# Side-chain swaps in a nanobody against a VapC family toxin

The starting design was a 121-residue nanobody (VHH), modelled with all three CDR loops against a largely helical face of a *Treponema* VapC family toxin from a type II toxin-antitoxin system. All structures and binding outcomes here are in silico predictions, not measurements.

Target sequence: MNIVLDASAAIEMALNMKHASLFKEICANADCIFAPDIYPSEITNVFWKYRNFSSLDTTICEKGIEYCIELIDDFIHTKLLCNKAYKESIKYRHPVYDMFYLIVAQKYNAKLLTRDKKLAKISAEMNIEVISY

Starting nanobody: QVQLQESGGGLVQAGGSLRLSCTYSGQTSLIFSMGWFRQAPGKERETVATIDILRGSTQYADAVKGRFTISRDNAKDTVYLEMNSLKPEDTAVYYCASGYGRYLSPSTANWGQGTQVTVSS

A model of the two together, with the target as the first chain:
Amino acid sequence: MNIVLDASAAIEMALNMKHASLFKEICANADCIFAPDIYPSEITNVFWKYRNFSSLDTTICEKGIEYCIELIDDFIHTKLLCNKAYKESIKYRHPVYDMFYLIVAQKYNAKLLTRDKKLAKISAEMNIEVISY
Amino acid sequence: QVQLQESGGGLVQAGGSLRLSCTYSGQTSLIFSMGWFRQAPGKERETVATIDILRGSTQYADAVKGRFTISRDNAKDTVYLEMNSLKPEDTAVYYCASGYGRYLSPSTANWGQGTQVTVSS
Repeated sequence: MNIVLDASAAIEMALNMKHASLFKEICANADCIFAPDIYPSEITNVFWKYRNFSSLDTTICEKGIEYCIELIDDFIHTKLLCNKAYKESIKYRHPVYDMFYLIVAQKYNAKLLTRDKKLAKISAEMNIEVISY
Repeated sequence: QVQLQESGGGLVQAGGSLRLSCTYSGQTSLIFSMGWFRQAPGKERETVATIDILRGSTQYADAVKGRFTISRDNAKDTVYLEMNSLKPEDTAVYYCASGYGRYLSPSTANWGQGTQVTVSS
């Protein structure tokens, strides 16, 4: 089973949040875990917010960033996906950044792992299997 | 901070077996990989075996492949090294290490205190 992992699910795992064990079980049994190459930037920004607005220790943030990046087996280069992401974002009326995750899921016949309810809804509309909590 | 506690070292005759254990505690949620390294007198510390805590993927040094097995028990926060068919050249201090990525870098790893393994002929 191939997986696309988004930032929200990765953060859940890194910080051992409420649903971390459920995501960890799915990732442990995955054949390959994919993400678009914008994922490292999104991860980094999330930990910047935790440090800046939730006073999370900066060393924990740095290690959390490394952990989340290392979860991914293969980063998919988004440079070649921009035209499709733009067209799909118009079609489904959804921001381009999230469409990269869905396009990668289609390309690799992968299930999307996410905590983002909005992304999960669009995934279902695109007939992409989604695992969300 | 991660704390590592090794156990199971000792003296054993060539051809014998030992099981090393490493229990980890503290800020462990971000540990990505664990491993065993060894250092013989006058030599640099070398990788023996590593394991991905989440997915269980393992890697072994060529010198121990087929004789040593690394495993984990995530319920006990413990990593094991089963050492079989031991040879005098396996004599070393064995160190447990933890890291935050797939590769355990000596410069960024957390290290245990080490446990002596001595294999006599």

Numbering is sequential along each chain and follows no antibody scheme. In CDR1, Leu30 and Phe32 lay along the target helix carrying Lys63, Tyr67 and Glu70. In CDR2, Leu54 rested on target Lys24 and Arg55 formed a salt bridge with Asp73. In CDR3, Tyr100 hydrogen-bonded to target Lys63, while Arg102 paired with Glu70 and Asp73. Every swap was made in the nanobody, on the best design so far.

## Leucine 30 to methionine

Swapping leucine 30 to methionine strengthened predicted binding. Methionine kept leucine's contacts with target Ala14, Lys63 and Tyr67, and exchanged Gly64 for Ile60. The neighbouring binder Ser29 gained a hydrogen bond to the target's Ala14 backbone and packed against Asn16. A flexible, unbranched chain may have let the loop settle better. Met30 was carried forward.

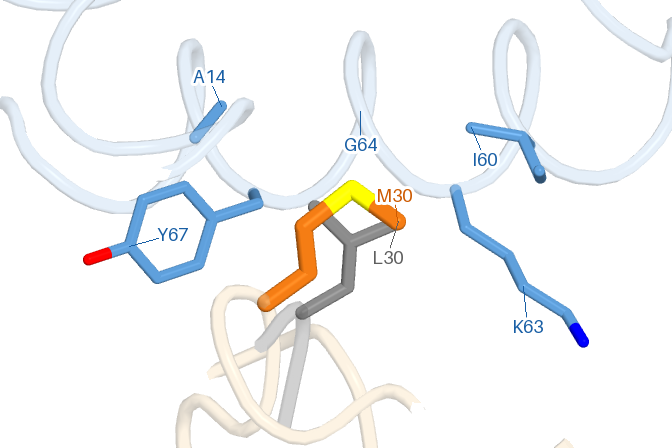
Leucine 30 (old, gray) to methionine (new, orange), with target Ala14, Ile60, Lys63, Gly64 and Tyr67 in blue. In every panel, a dashed line is a polar contact in that particular model; the discussion ignores those that don't recur across predictions.

## Methionine 30 to asparagine, tyrosine 100 to asparagine

With methionine 30 and tyrosine 100 both swapped to asparagine, the mutant was far less likely to bind, by the model, and had no reliable placement. Short polar amides probably could not replace the packing of Met30 near target Tyr67 and of Tyr100 on Lys63 and Glu66, though neither swap was isolated.

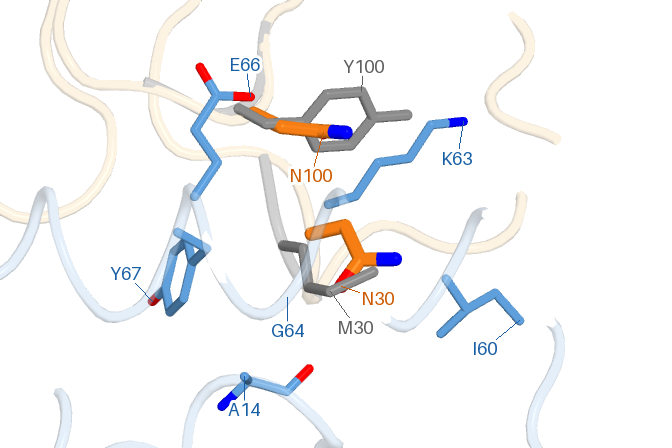
Asparagines 30 and 100 laid onto the earlier pose, near target Ala14, Lys63, Glu66 and Tyr67.

## Isoleucine 53 to methionine, asparagine 110 to glutamate

Swapping isoleucine 53 to methionine and asparagine 110 to glutamate was predicted to stabilize the complex. Position 53 in CDR2 had no consistent target contact before or after. Position 110 in CDR3 went from having none to forming a salt bridge with target Lys63. Elsewhere, binder Arg55 gained packing on Ala28, and Arg102 lost its salt bridge to Glu70. The new charge pair was a plausible cause, but the swaps were not separated. Both were kept.

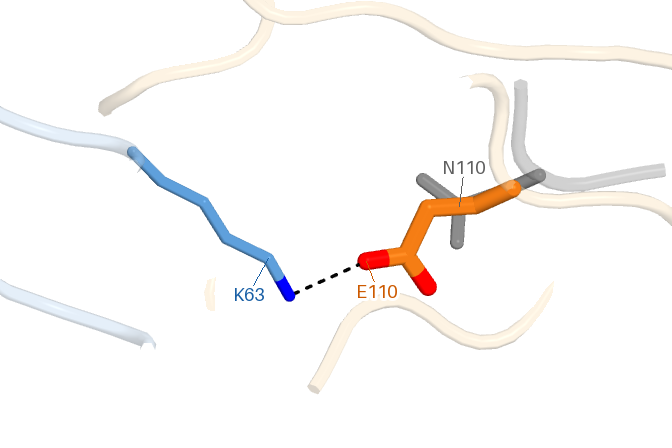
Asparagine 110 to glutamate, with target Lys63.

## Methionine 30 to isoleucine, tyrosine 100 to phenylalanine

Predicted affinity fell steeply when methionine 30 became isoleucine and tyrosine 100 became phenylalanine. The model found no dependable pose. Isoleucine branches close to the backbone, and phenylalanine lacks the hydroxyl available for tyrosine's hydrogen bond to target Lys63. Either difference could have mattered.

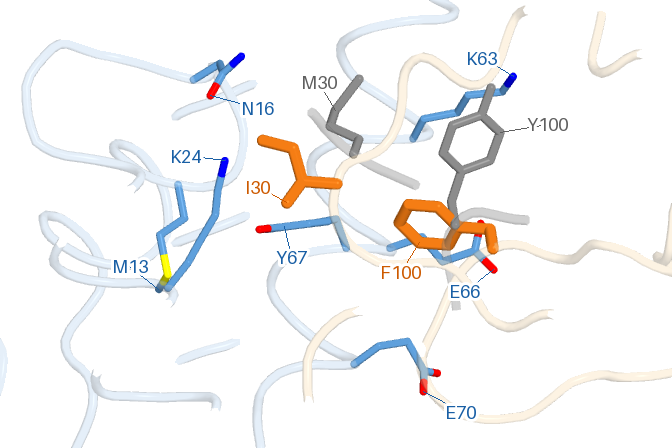
Isoleucine 30 and phenylalanine 100, with target residues including Lys63, Glu66 and Tyr67.

## Leucine 54 to asparagine

Swapping leucine 54 to asparagine made predicted binding much weaker. Leucine had packed against target Lys24, Cys27 and Ala28, whereas asparagine only grazed Ala28, Tyr67 and Leu71. This largely nonpolar patch probably offered an amide little in return for shedding its water.

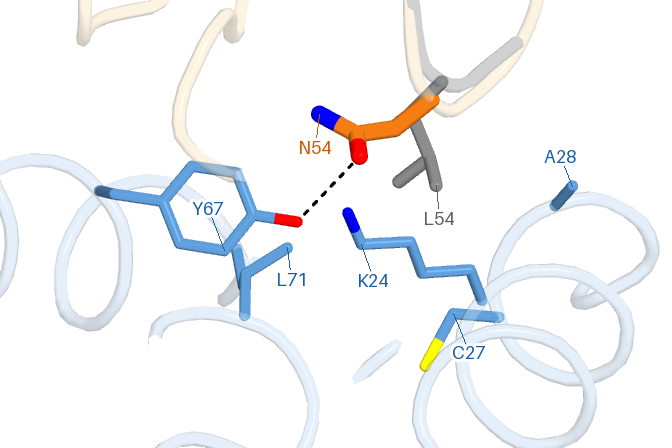
Leucine 54 to asparagine, with target Lys24, Cys27, Ala28, Tyr67 and Leu71.

## Phenylalanine 32 to valine

The phenylalanine 32 to valine mutant was much less likely to bind, by the model, and could not be placed with confidence. The ring had spanned target Tyr67, Glu70 and Leu71, and valine was presumably too short to reach across them.

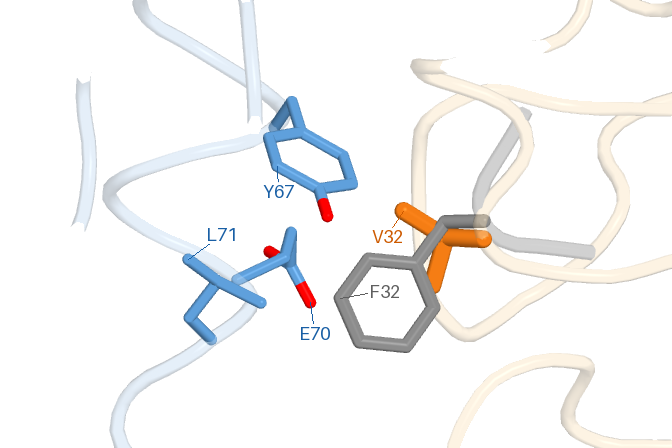
Phenylalanine 32 to valine, with target Tyr67, Glu70 and Leu71.

## Isoleucine 31 to leucine

Swapping isoleucine 31 to leucine lowered predicted affinity. Isoleucine had only brushed target Tyr67, and leucine made no lasting contact. So small a difference did not explain the result, although the shape of CDR1 may have been affected.

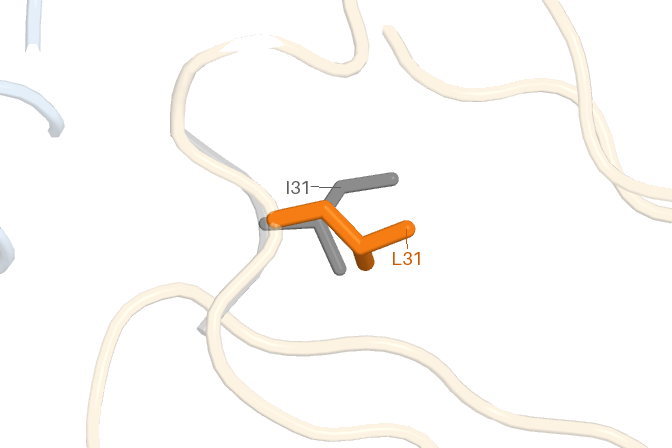
Isoleucine 31 to leucine, with no target residue near enough to draw.

## Arginine 102 to methionine

Replacing arginine 102 with methionine was predicted to destabilize the complex severely. Arginine had formed a salt bridge with target Asp73 and hydrogen bonds to the backbone of Glu70, Leu71 and Ile72. Methionine retained only the bond from its own backbone to Glu70. New hydrogen bonds from binder Gln1 to Lys63 and Gly101 to Glu66 did not compensate. This acidic site at the helix end appeared to need a positively charged hydrogen-bond donor.

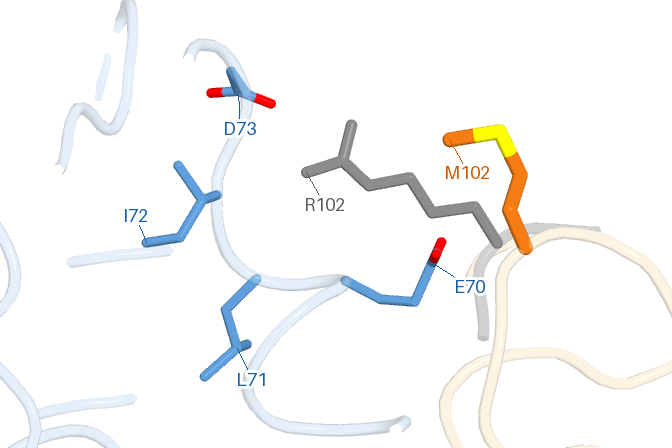
Arginine 102 to methionine, with target Glu70, Leu71, Ile72 and Asp73.

## Tyrosine 100 to aspartate, arginine 102 to lysine

Swapping tyrosine 100 to aspartate and arginine 102 to lysine gave far weaker predicted binding and no trustworthy pose. Aspartate replaced a ring with a negative charge near target Glu66. Lysine kept the positive charge but lacked arginine's broad hydrogen-bonding head. Their separate effects remained unknown.

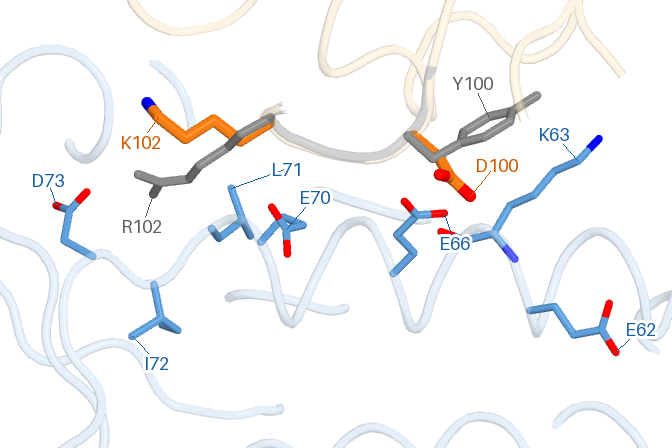
Aspartate 100 and lysine 102 laid onto the earlier pose, near target Lys63, Glu66, Glu70 and Asp73.

## Glutamine 27 to tryptophan

Swapping glutamine 27 to tryptophan left predicted affinity about the same. Glutamine had skimmed target Ile60, while tryptophan packed on Leu56 and Ile60, and binder Met30 gained contact with Gly64. Extra packing at this edge of CDR1 apparently added little, and the swap was not kept.

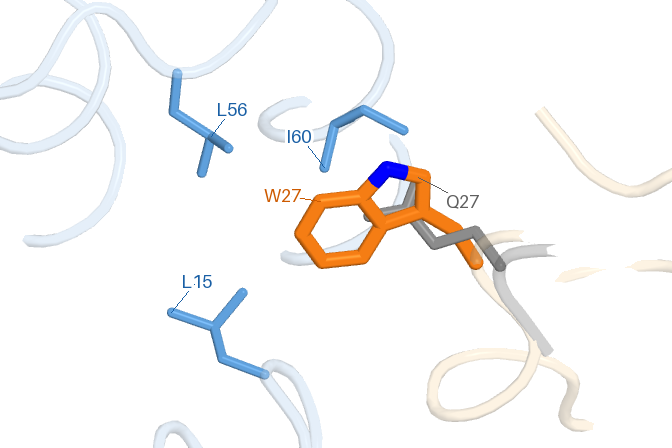
Glutamine 27 to tryptophan, with target Leu15, Leu56 and Ile60.

## Methionine 30 to leucine, alongside Phe32

Returning methionine 30 to leucine made predicted binding far weaker. Leucine still touched target Ala14, Lys63 and Tyr67 and added Gly64, but binder Ser29 lost a backbone hydrogen bond to target Lys24. The branched chain may have shifted the loop, though the contacts hardly accounted for so large a drop.

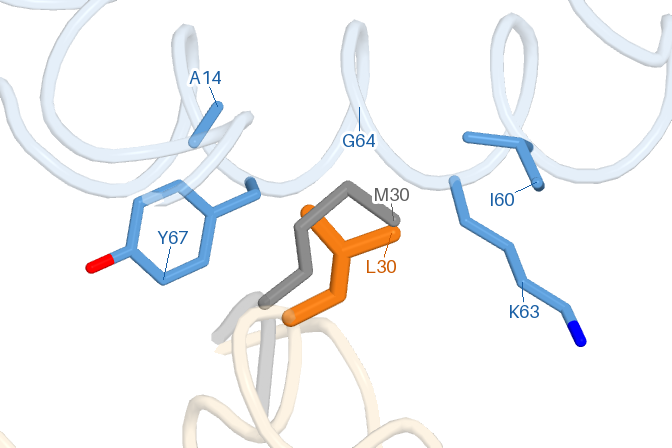
Methionine 30 to leucine, with target Ala14, Ile60, Lys63, Gly64 and Tyr67.

## Phenylalanine 32 to arginine

With phenylalanine 32 swapped to arginine, the nanobody was more likely to bind, by the model. Packing on target Tyr67, Glu70 and Leu71 gave way to a hydrogen bond with the Glu70 backbone. Binder Arg55 gained a hydrogen bond to the target's Cys27 backbone, and Arg102 recovered its salt bridge with Glu70. Taken with the valine mutant, this suggested that reach mattered more than aromaticity, and that positive charge suited the acidic surroundings. Arg32 was carried forward.

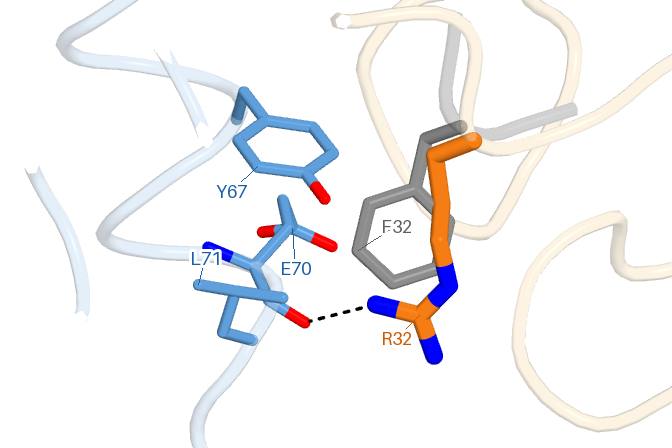
Phenylalanine 32 to arginine, with target Tyr67, Glu70 and Leu71.

## Methionine 30 to leucine, alongside Arg32

In this new background, swapping methionine 30 to leucine was predicted to destabilize the complex, though less sharply than before. Leucine again matched methionine's contacts and added target Gly64, so lost contacts could not explain the preference.

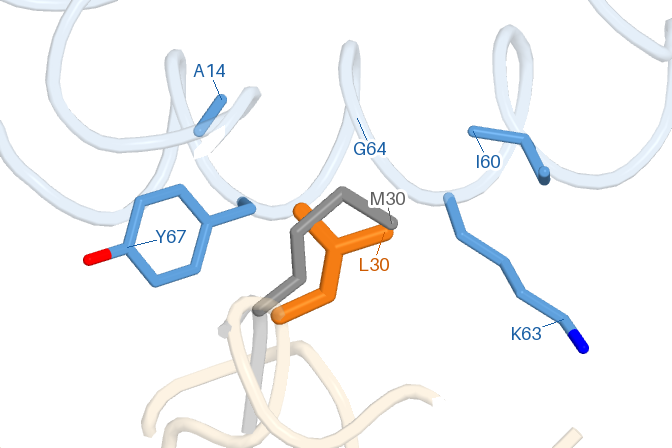
Methionine 30 to leucine, with target Ala14, Ile60, Lys63, Gly64 and Tyr67.

## Tyrosine 100 to tryptophan, glycine 101 to methionine

Swapping tyrosine 100 to tryptophan and glycine 101 to methionine raised predicted affinity. Tryptophan preserved the packing on target Lys63 and Glu66, but hydrogen-bonded to Glu66 instead of Lys63, as suits an indole NH donor. Methionine packed against Glu66 and Glu70, which glycine had scarcely reached. Fuller coverage of the helix probably helped, but neither swap could be credited alone. Both were retained.

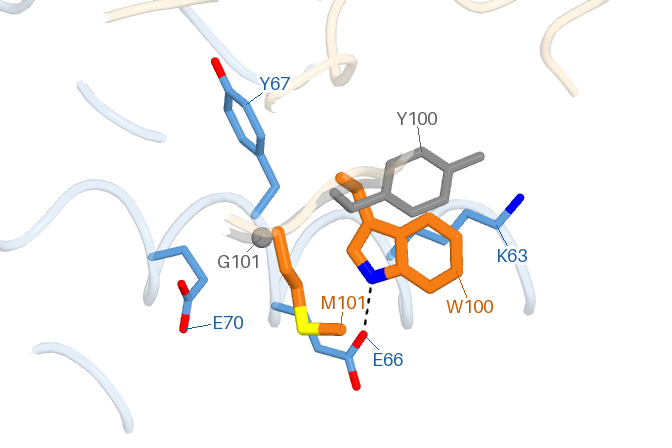
Tyrosine 100 to tryptophan and glycine 101 to methionine, with target Lys63, Glu66, Tyr67 and Glu70.

## Methionine 30 to valine

Predicted binding was weaker after swapping methionine 30 to valine. Valine kept target Ala14 and Tyr67 but lost Ile60, Lys63 and Gly64, probably because it was too short to fill the site.

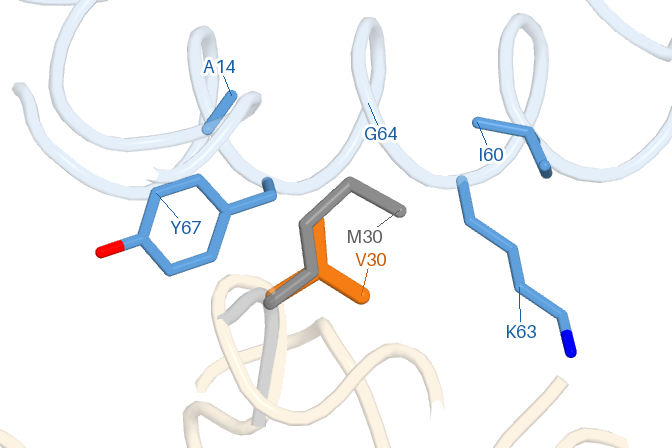
Methionine 30 to valine, with target Ala14, Ile60, Lys63, Gly64 and Tyr67.

## The final design

The best design overall carried Met30, Arg32, Met53, Trp100, Met101 and Glu110. Its predicted binding was far stronger than that of the starting design, and its interface was modelled with confidence.

Final nanobody: QVQLQESGGGLVQAGGSLRLSCTYSGQTSMIRSMGWFRQAPGKERETVATIDMLRGSTQYADAVKGRFTISRDNAKDTVYLEMNSLKPEDTAVYYCASGWMRYLSPSTAEWGQGTQVTVSS

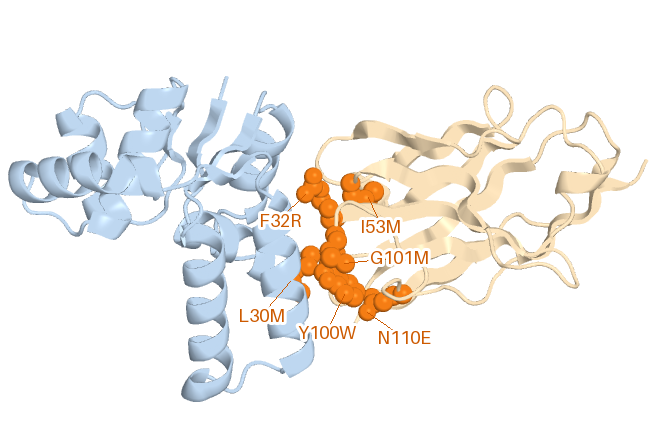
The final complex, with the target in pale blue, the nanobody in pale orange and side chains that differ from the start as orange spheres.

## What the predictions favor

The predictions favor a binder that covers the target helix from Ile60 to Leu71 and anchors at its acidic end. Binder position 102 suits arginine, which reaches target Glu70, Asp73 and the nearby backbone, with Arg55 also pairing with Asp73. Position 32 needs a long side chain, preferably arginine. Nonpolar packing comes from flexible methionine at 30, between target Ala14 and Tyr67, and leucine at 54, against Lys24, Cys27 and Ala28.

Around target Lys63, Glu66 and Glu70, the model favors a hydrogen-bonding aromatic at binder position 100, methionine at 101 and glutamate at 110, although these were only tested in paired swaps. It argues against branched residues at 30, leucine at 31, a short side chain at 32, a small polar one at 54 and an uncharged one at 102. Added bulk at 27 brings no predicted gain.